Engineer: A loop leucine in YqfC, an uncharacterized Bacillus subtilis protein, offers both its backbone and its side chain to an antibody Fv.

The target is: MGQRKNRMKAWLTRALEIPPDVMMDLPRITMVGRLHIYIENHRGLLLFSENEVRLMLKQGQCIISGKNFVIKAILPEEILLEGTIDVVRYVES

The starting Fv is: VH: EVQLVQSGAEVKKPGESLKISCKGSGYDFTGSVMGWVRQMPGKGLEWMGIIFPYDSDTRYSPSFQGQVTISADKSISTAYLQWSSLKASDTAMYYCARVAPWGPSKYARAYWGQGTLVTVSS VL: QSVLTQPPSVSGAPGQRVTISCTGSSSNSEGLLFVHWYQQLPGTAPKLLIYGNNQRPSGVPDRFSGSKSGTSASLAITGLQSEDEADYYCQSNDISIAVPVFGGGTKLTVL

Predicted starting complex, target first:
Amino acid sequence: MGQRKNRMKAWLTRALEIPPDVMMDLPRITMVGRLHIYIENHRGLLLFSENEVRLMLKQGQCIISGKNFVIKAILPEEILLEGTIDVVRYVES
Amino acid sequence: EVQLVQSGAEVKKPGESLKISCKGSGYDFTGSVMGWVRQMPGKGLEWMGIIFPYDSDTRYSPSFQGQVTISADKSISTAYLQWSSLKASDTAMYYCARVAPWGPSKYARAYWGQGTLVTVSS
Amino acid sequence: QSVLTQPPSVSGAPGQRVTISCTGSSSNSEGLLFVHWYQQLPGTAPKLLIYGNNQRPSGVPDRFSGSKSGTSASLAITGLQSEDEADYYCQSNDISIAVPVFGGGTKLTVL
């Protein structure tokens, strides 16, 4: 898991010309069909409901709107959800 | 360092309005959650409600719904607690607090203001 | 909405171990309920003592520990000292409730 994440972050950094240290702090949202929503690099859950998720970031928030959200697993900086994403918003301070 | 600084003590009469404040510094105020806690004399702590300063989405505990107004001005990193008409039973200590995120996160801790004593008496 | 029940008071002699229970009402998912503990010394604002069931912030002595089993949480204090005399509150952070809820509080008396 950690090695796969590091390789993906390195590829994204080069492909998108993002500095590596900024890339390590960026949230990533990976969807696998309608079964799983995997969120990395968050700093905590501020709000959860079946249709809204708000995550604290290093700076600002990530607000995800959708349907049928269910938490399947949670770790300090990672969360696995099931559900459908309709909107993803990043809000800065 | 994270600081939450509240406005000073208030002595009021029943029926008067009041707005007390809490200014946050040393952290991302807009990206966090602020809440208010009441402690009546000799009693325990009670969450009154919370606000998401980014969009002013405000949630109240049931016993406080319609009794107070929670607001925030994110341009000056300040949250407010307001009564339109104070009652003697509003006599209490009021704390603001940055609400800890849900889950095992280590990045956001709860931080508390010093408290604002509100005394409502004839 | 959760209701958190704490004993009104507990006591112990210096050097002893005490525990403070915090029993919640139901949560539909035990793994999605986290409990925080606060210490309130007389005349002061509450201070975060334990977060996320069992995590200590820096500066909190390791003689304070927390645990959770189902809807029941416990704060343990070993090596009891006179300065531990305070009120202790548990707080639930239930995923389904946006506004947190405090327990009724426990007064710890050091004999």

Analyst: All structures and binding changes here are computed predictions, with no laboratory measurement behind them. Numbering is sequential along each chain. Antibody residues carry HC or LC, for heavy or light chain; the rest, like that leucine, Leu45, are the target's.

Engineer: The first candidate is HC Gly31Asn, in CDR-H1. The glycine only grazes Leu46, Met56, Gly60, Gln61 and Ser93. What happens?

Analyst: Computed binding goes up, making this the current lead. The asparagine rests against Gly60 and Gln61 and hydrogen-bonds to Gln61 and Ser93. Its short amide probably supplies polar partners that glycine cannot.

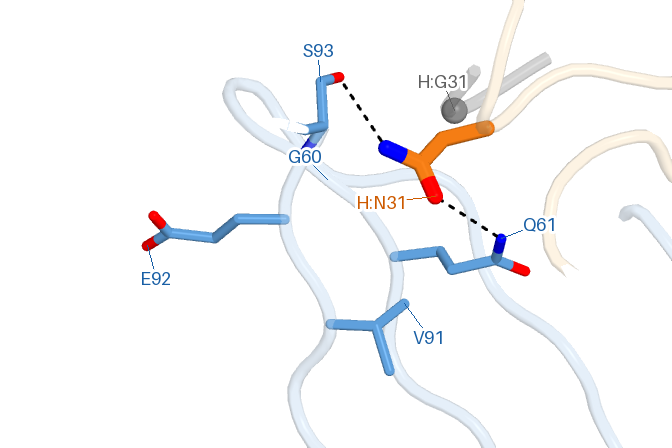
HC Gly31Asn near Gly60, Gln61 and Ser93, with the old residue gray, the new one orange and the target's residues blue. Throughout, dashed lines are the polar contacts of just the one model drawn; the description keeps to bonds found in a majority of the models.

Engineer: What about HC Asp28Gln + HC Trp102Leu? The aspartate hydrogen-bonds to Ser93; the CDR-H3 tryptophan pairs backbones with Leu45 and contacts Leu45 and Ile74.

Analyst: The pair is predicted to be neutral, so the lead stays. Glutamine gives up the Ser93 bond, while leucine loses Ile74 but keeps the backbone pairing, which may matter more.

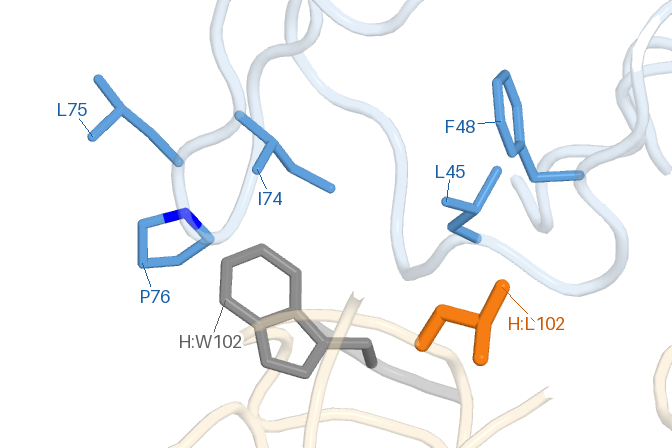
HC Trp102Leu with Leu45, Phe48 and Ile74.

Engineer: And HC Trp102Leu alone, taking that ring away from Leu45 and Ile74?

Analyst: Computed binding is about unchanged, and the lead keeps tryptophan. Leucine holds on to Leu45 and touches Phe48, apparently an even trade of hydrophobic contacts.

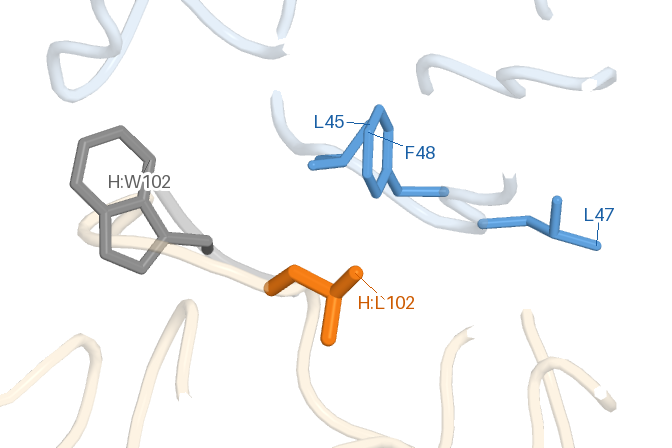
HC Trp102Leu with Leu45, Leu47 and Phe48, the old binder overlaid on the new pose.

Engineer: HC Trp102His + HC Tyr107Gln replaces the same tryptophan and a CDR-H3 tyrosine lying against Arg43. How does it fare?

Analyst: It is disfavored by the calculation. Histidine keeps the Leu45 pairing, but the pose shifts and glutamine meets Met56 instead of Arg43. Lost aromatic surface may be the cost, though neither substitution is isolated.

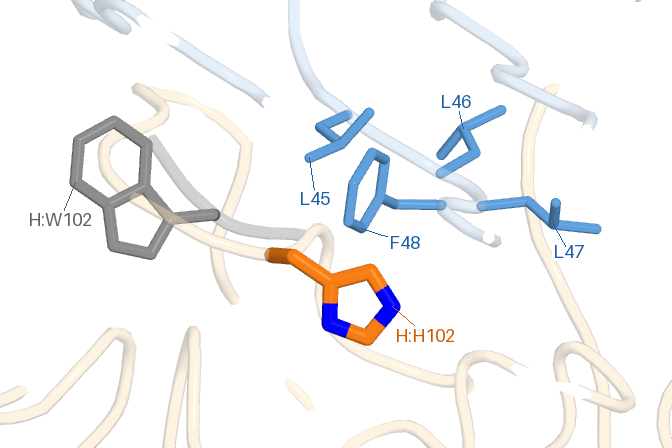
HC Trp102His with Leu45 through Phe48, the old binder overlaid on the new pose.

Engineer: Next is HC Val33Ile + LC Leu32Trp. The CDR-H1 valine touches Leu46, and the CDR-L1 leucine has no stable contact in the current lead.

Analyst: The predicted effect is strongly negative. Isoleucine still touches Leu46, tryptophan finds no steady partner, and HC Asn31 loses its Gln61 hydrogen bond. Added bulk may fit poorly, but the contacts do not explain so large a drop.

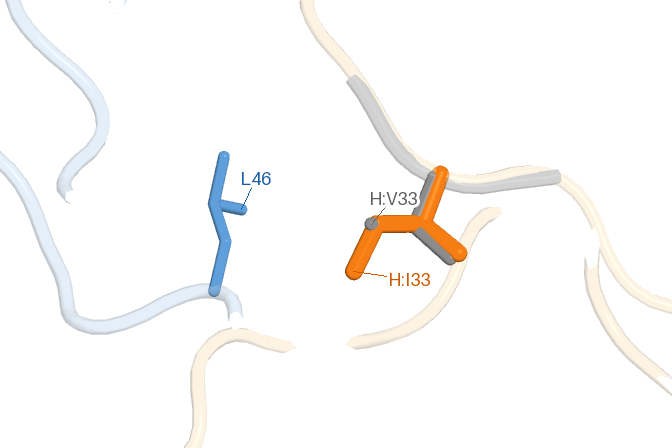
HC Val33Ile beside Leu46.

Engineer: What of LC Ile95Met, where CDR-L3 meets Phe48?

Analyst: It is predicted to be neutral and is not kept. Methionine retains Phe48 and reaches Ile71, while HC Arg59 loses a salt bridge to Glu52. Either hydrophobic side chain seems adequate.

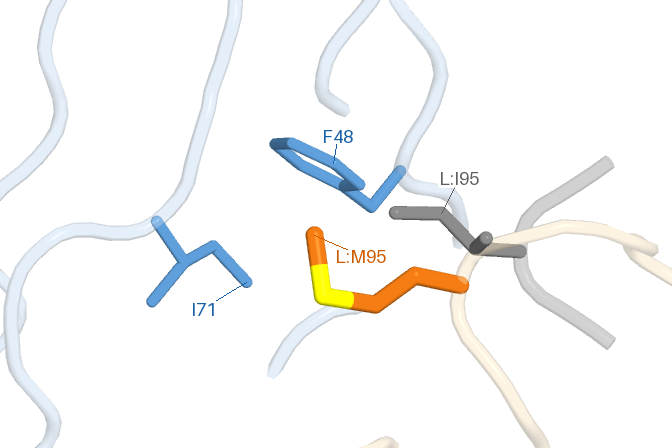
LC Ile95Met with Phe48 and Ile71.

Engineer: HC Gly103Ile changes a CDR-H3 glycine with no consistent target contact. What follows?

Analyst: Computed binding goes down. Isoleucine reaches Leu45, Ile74 and Ile79, but HC Pro101 leaves Gly44 and LC Ile95 leaves Phe48. The loop may need glycine's small size or flexibility.

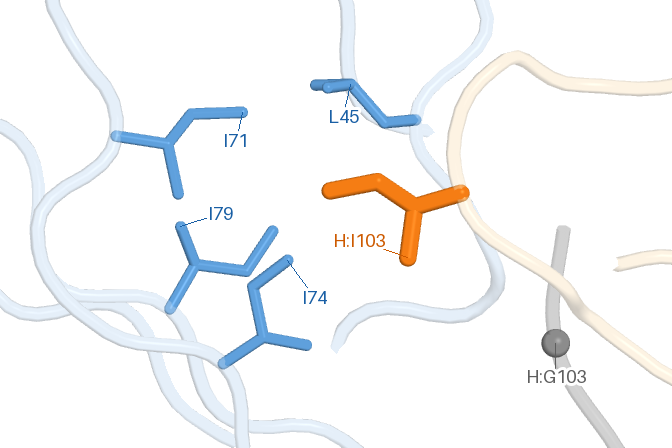
HC Gly103Ile with Leu45, Ile74 and Ile79, the old binder overlaid on the new pose.

Engineer: How about HC Asn31Gln, lengthening the amide that bonds to Gln61 and Ser93?

Analyst: That is predicted to be deleterious. Glutamine keeps the Gln61 bond and extends to Val91 and Glu92, but loses Ser93. HC Phe52 and HC Asp57 also lose their hold on Arg54, suggesting that the extra length displaces CDR-H2.

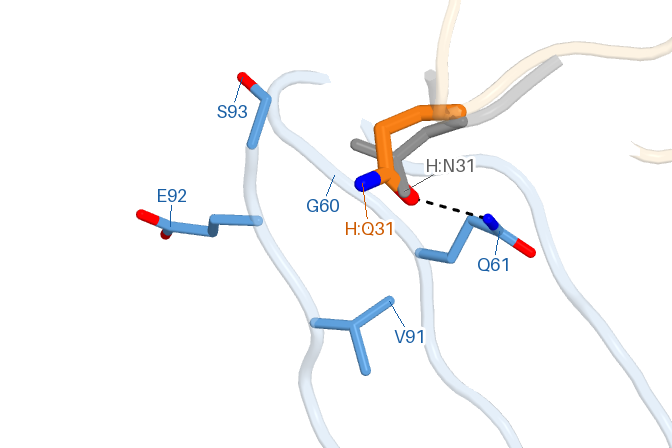
HC Asn31Gln with Gln61, Val91, Glu92 and Ser93.

Engineer: In CDR-H2, HC Phe52Glu replaces a ring lying against Leu47 and Arg54. What is the result?

Analyst: Computed binding falls sharply. The antibody cannot be placed reliably, so no new contacts can be trusted. A carboxylate is presumably a poor cover for Leu47, even with an arginine nearby.

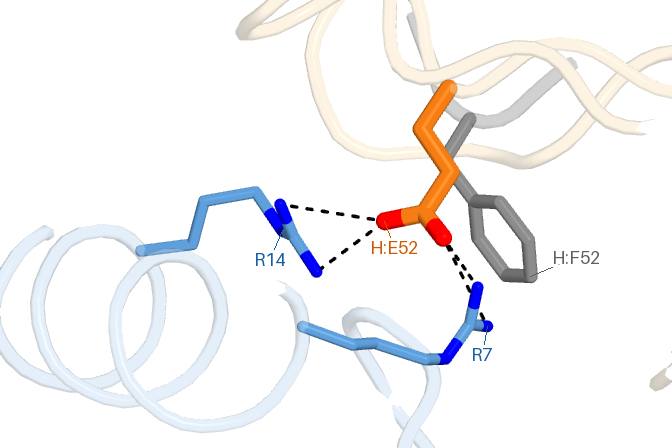
HC Phe52Glu with Arg7 and Arg14, the old binder overlaid on the new pose.

Engineer: And HC Asn31Tyr, putting a ring where the amide meets Gly60, Gln61 and Ser93?

Analyst: The calculation disfavors it. Tyrosine covers those residues and Val91, with a backbone hydrogen bond to Gln61, but the amide's bonds are gone. Taken with glycine and glutamine, this suggests that the position needs polar groups at asparagine's reach.

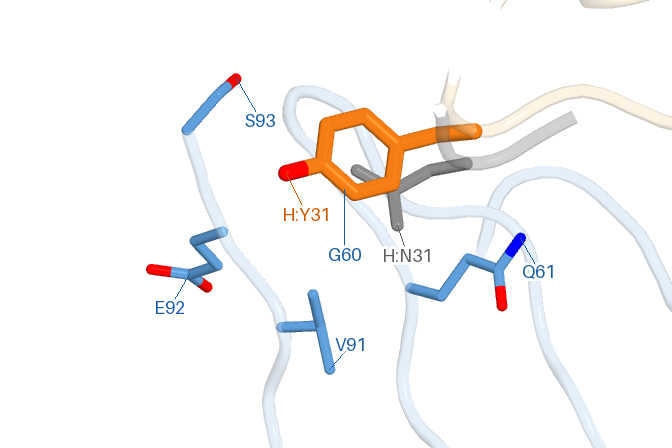
HC Asn31Tyr with Gly60, Gln61, Val91 and Ser93.

Engineer: Next is HC Tyr54Ile + LC Glu30Arg. The CDR-H2 tyrosine touches Val91; the CDR-L1 glutamate has no regular partner.

Analyst: The predicted effect is positive, and both substitutions enter the current lead. Isoleucine nestles among Gly60, Gln61, Val91, Glu92 and Ser93, while arginine only brushes Val70. Elsewhere, HC Asn31 bonds to the Leu57 backbone and LC Leu33 meets Phe48. A compact side chain may seat better by the target's C-terminus, but the credit cannot be divided.

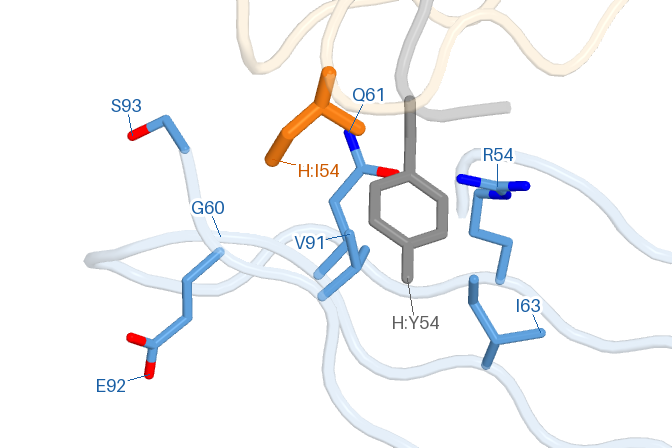
HC Tyr54Ile with Gly60, Gln61 and Val91 through Ser93.

Engineer: What does HC Trp102Leu do in this lead? Here the tryptophan pairs backbones with Leu45 and lies against Ile74, Leu75 and Pro76.

Analyst: It is predicted to be beneficial and is carried forward. Leucine keeps the pairing and settles along Leu45, Leu46, Leu47 and Phe48. Since it is neutral in the earlier background, the intervening pair of substitutions probably lets it fit this hydrophobic stretch more fully.

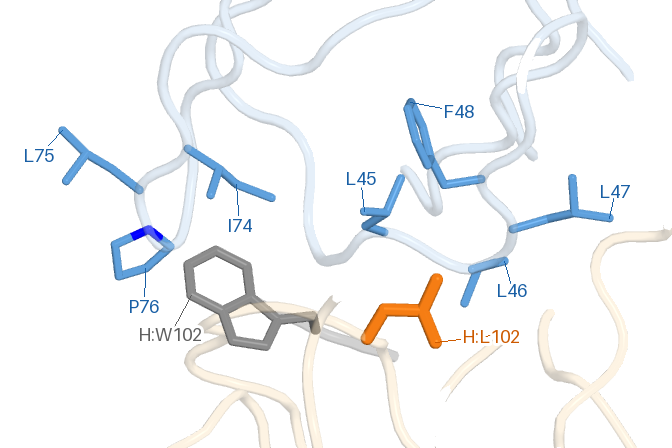
HC Trp102Leu with Leu45 through Phe48 and Ile74 through Pro76.

Engineer: Next door, HC Pro101Glu replaces a proline resting on Gly44. Does that register?

Analyst: The predicted effect is neutral, so proline stays. Glutamate keeps Gly44 and bonds to the Leu45 backbone, while HC Ser105 switches from the backbone of Arg43 to that of Pro76. Gains and losses may cancel.

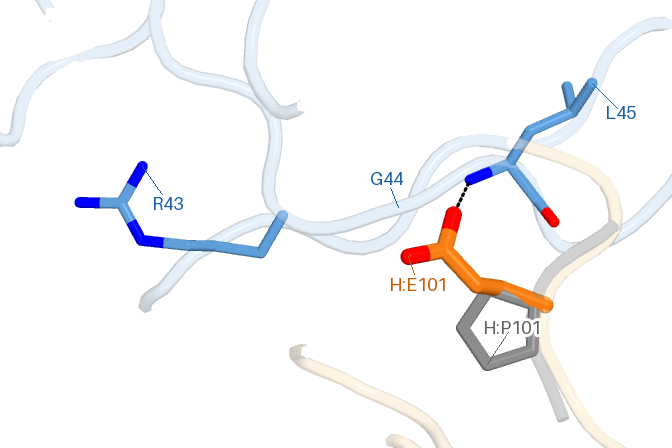
HC Pro101Glu with Arg43, Gly44 and Leu45.

Engineer: And HC Asp57Tyr? This CDR-H2 aspartate forms a salt bridge with Arg54 but sits near the like-charged Glu52.

Analyst: Computed binding holds level, leaving the lead unchanged. Tyrosine contacts Leu47, Glu52 and Arg54 and hydrogen-bonds to Glu52. That packing and the relieved repulsion plausibly offset losing both the aspartate's bridge and the one from HC Arg59 to Glu52.

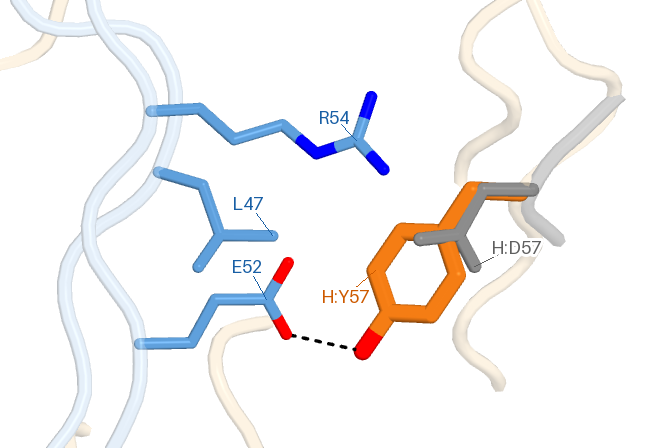
HC Asp57Tyr with Leu47, Glu52 and Arg54.

Engineer: How does HC Ser105Tyr fare, where the CDR-H3 serine bonds to the Arg43 backbone?

Analyst: It is predicted to be deleterious. Tyrosine bonds to the Leu45 backbone instead and touches His42, Gly44, Leu45 and Pro76. HC Leu102 loses Leu47 and HC Pro104 loses Pro76, so the ring may wedge in at its neighbors' expense.

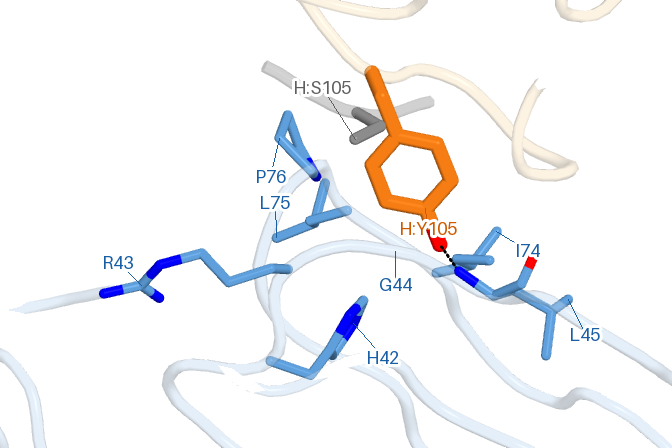
HC Ser105Tyr with His42, Gly44, Leu45 and Pro76.

Engineer: What about HC Ser105Phe + HC Lys106Arg, changing that serine at Arg43 and a lysine salt-bridged to Glu77?

Analyst: The calculation neither favors nor disfavors the pair, and it is not kept. Arginine preserves the bridge, and phenylalanine only skims Pro76. The Arg43 bond thus looks dispensable here, and this ring may be tolerated because it stays out, though arginine could be compensating.

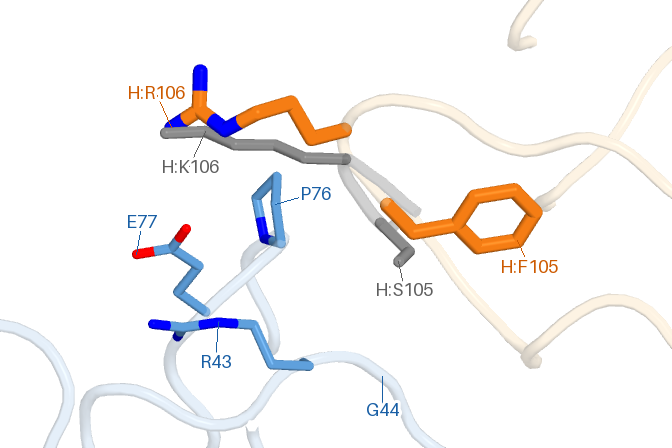
HC Ser105Phe + HC Lys106Arg with Arg43, Pro76 and Glu77.

Engineer: HC Ser32Leu changes a CDR-H1 serine in glancing contact with Gln61. What happens there?

Analyst: Computed binding stays about the same, and serine remains. Leucine also hardly reaches Gln61, so this side chain probably contributes little to the interface.

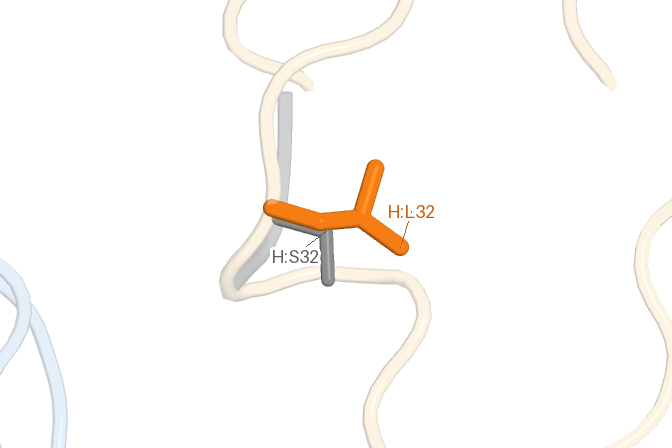
HC Ser32Leu, with no target residue near enough to draw.

Engineer: Which candidate ranks highest overall?

Analyst: The one carrying HC Gly31Asn + HC Tyr54Ile + HC Trp102Leu + LC Glu30Arg. Its computed binding is far better than the starting design's, and its interface is confidently predicted.

Its sequence is: VH: EVQLVQSGAEVKKPGESLKISCKGSGYDFTNSVMGWVRQMPGKGLEWMGIIFPIDSDTRYSPSFQGQVTISADKSISTAYLQWSSLKASDTAMYYCARVAPLGPSKYARAYWGQGTLVTVSS VL: QSVLTQPPSVSGAPGQRVTISCTGSSSNSRGLLFVHWYQQLPGTAPKLLIYGNNQRPSGVPDRFSGSKSGTSASLAITGLQSEDEADYYCQSNDISIAVPVFGGGTKLTVL

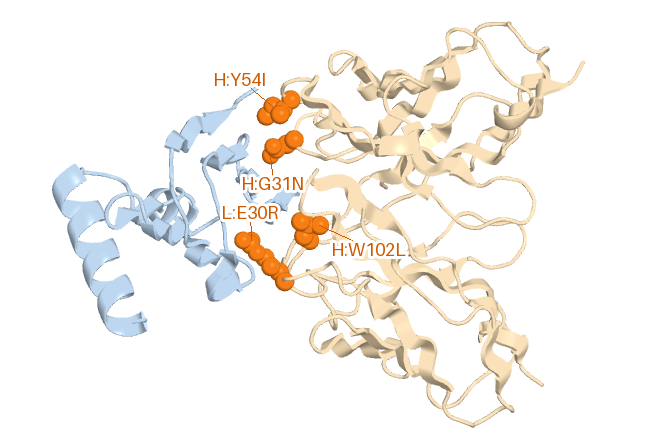
The whole final complex, with the target pale blue, the binder pale orange and side chains that differ from the start as orange spheres.

Engineer: So what does this target want from a binder?

Analyst: The predictions favor hydrophobic cover along Leu45 to Phe48. That means leucine at HC 102, backbone-paired with Leu45, and an aromatic ring at HC 52 over Leu47 and Arg54. Near Gly60, Gln61 and the C-terminus, they favor a short amide at HC 31. Compact isoleucine at HC 54 is favored jointly with LC Arg30, which in the final model touches Glu50 and bonds to the Phe69 backbone. HC Leu102 shows its advantage only with that pair present.

Around this core, HC Asp55 and HC Asp57 pair with Arg54, HC Arg59 with Glu52, and HC Lys106 with Glu77, although tyrosine serves about equally at HC 57.

The predictions argue against glutamate at HC 52, longer side chains at HC 31, isoleucine at HC 103 and tyrosine at HC 105. They also disfavor enlarging HC 33 and LC 32 together, or making HC 102 and HC 107 smaller and more polar together. Extra contact at one position tends not to help when it unseats contacts elsewhere.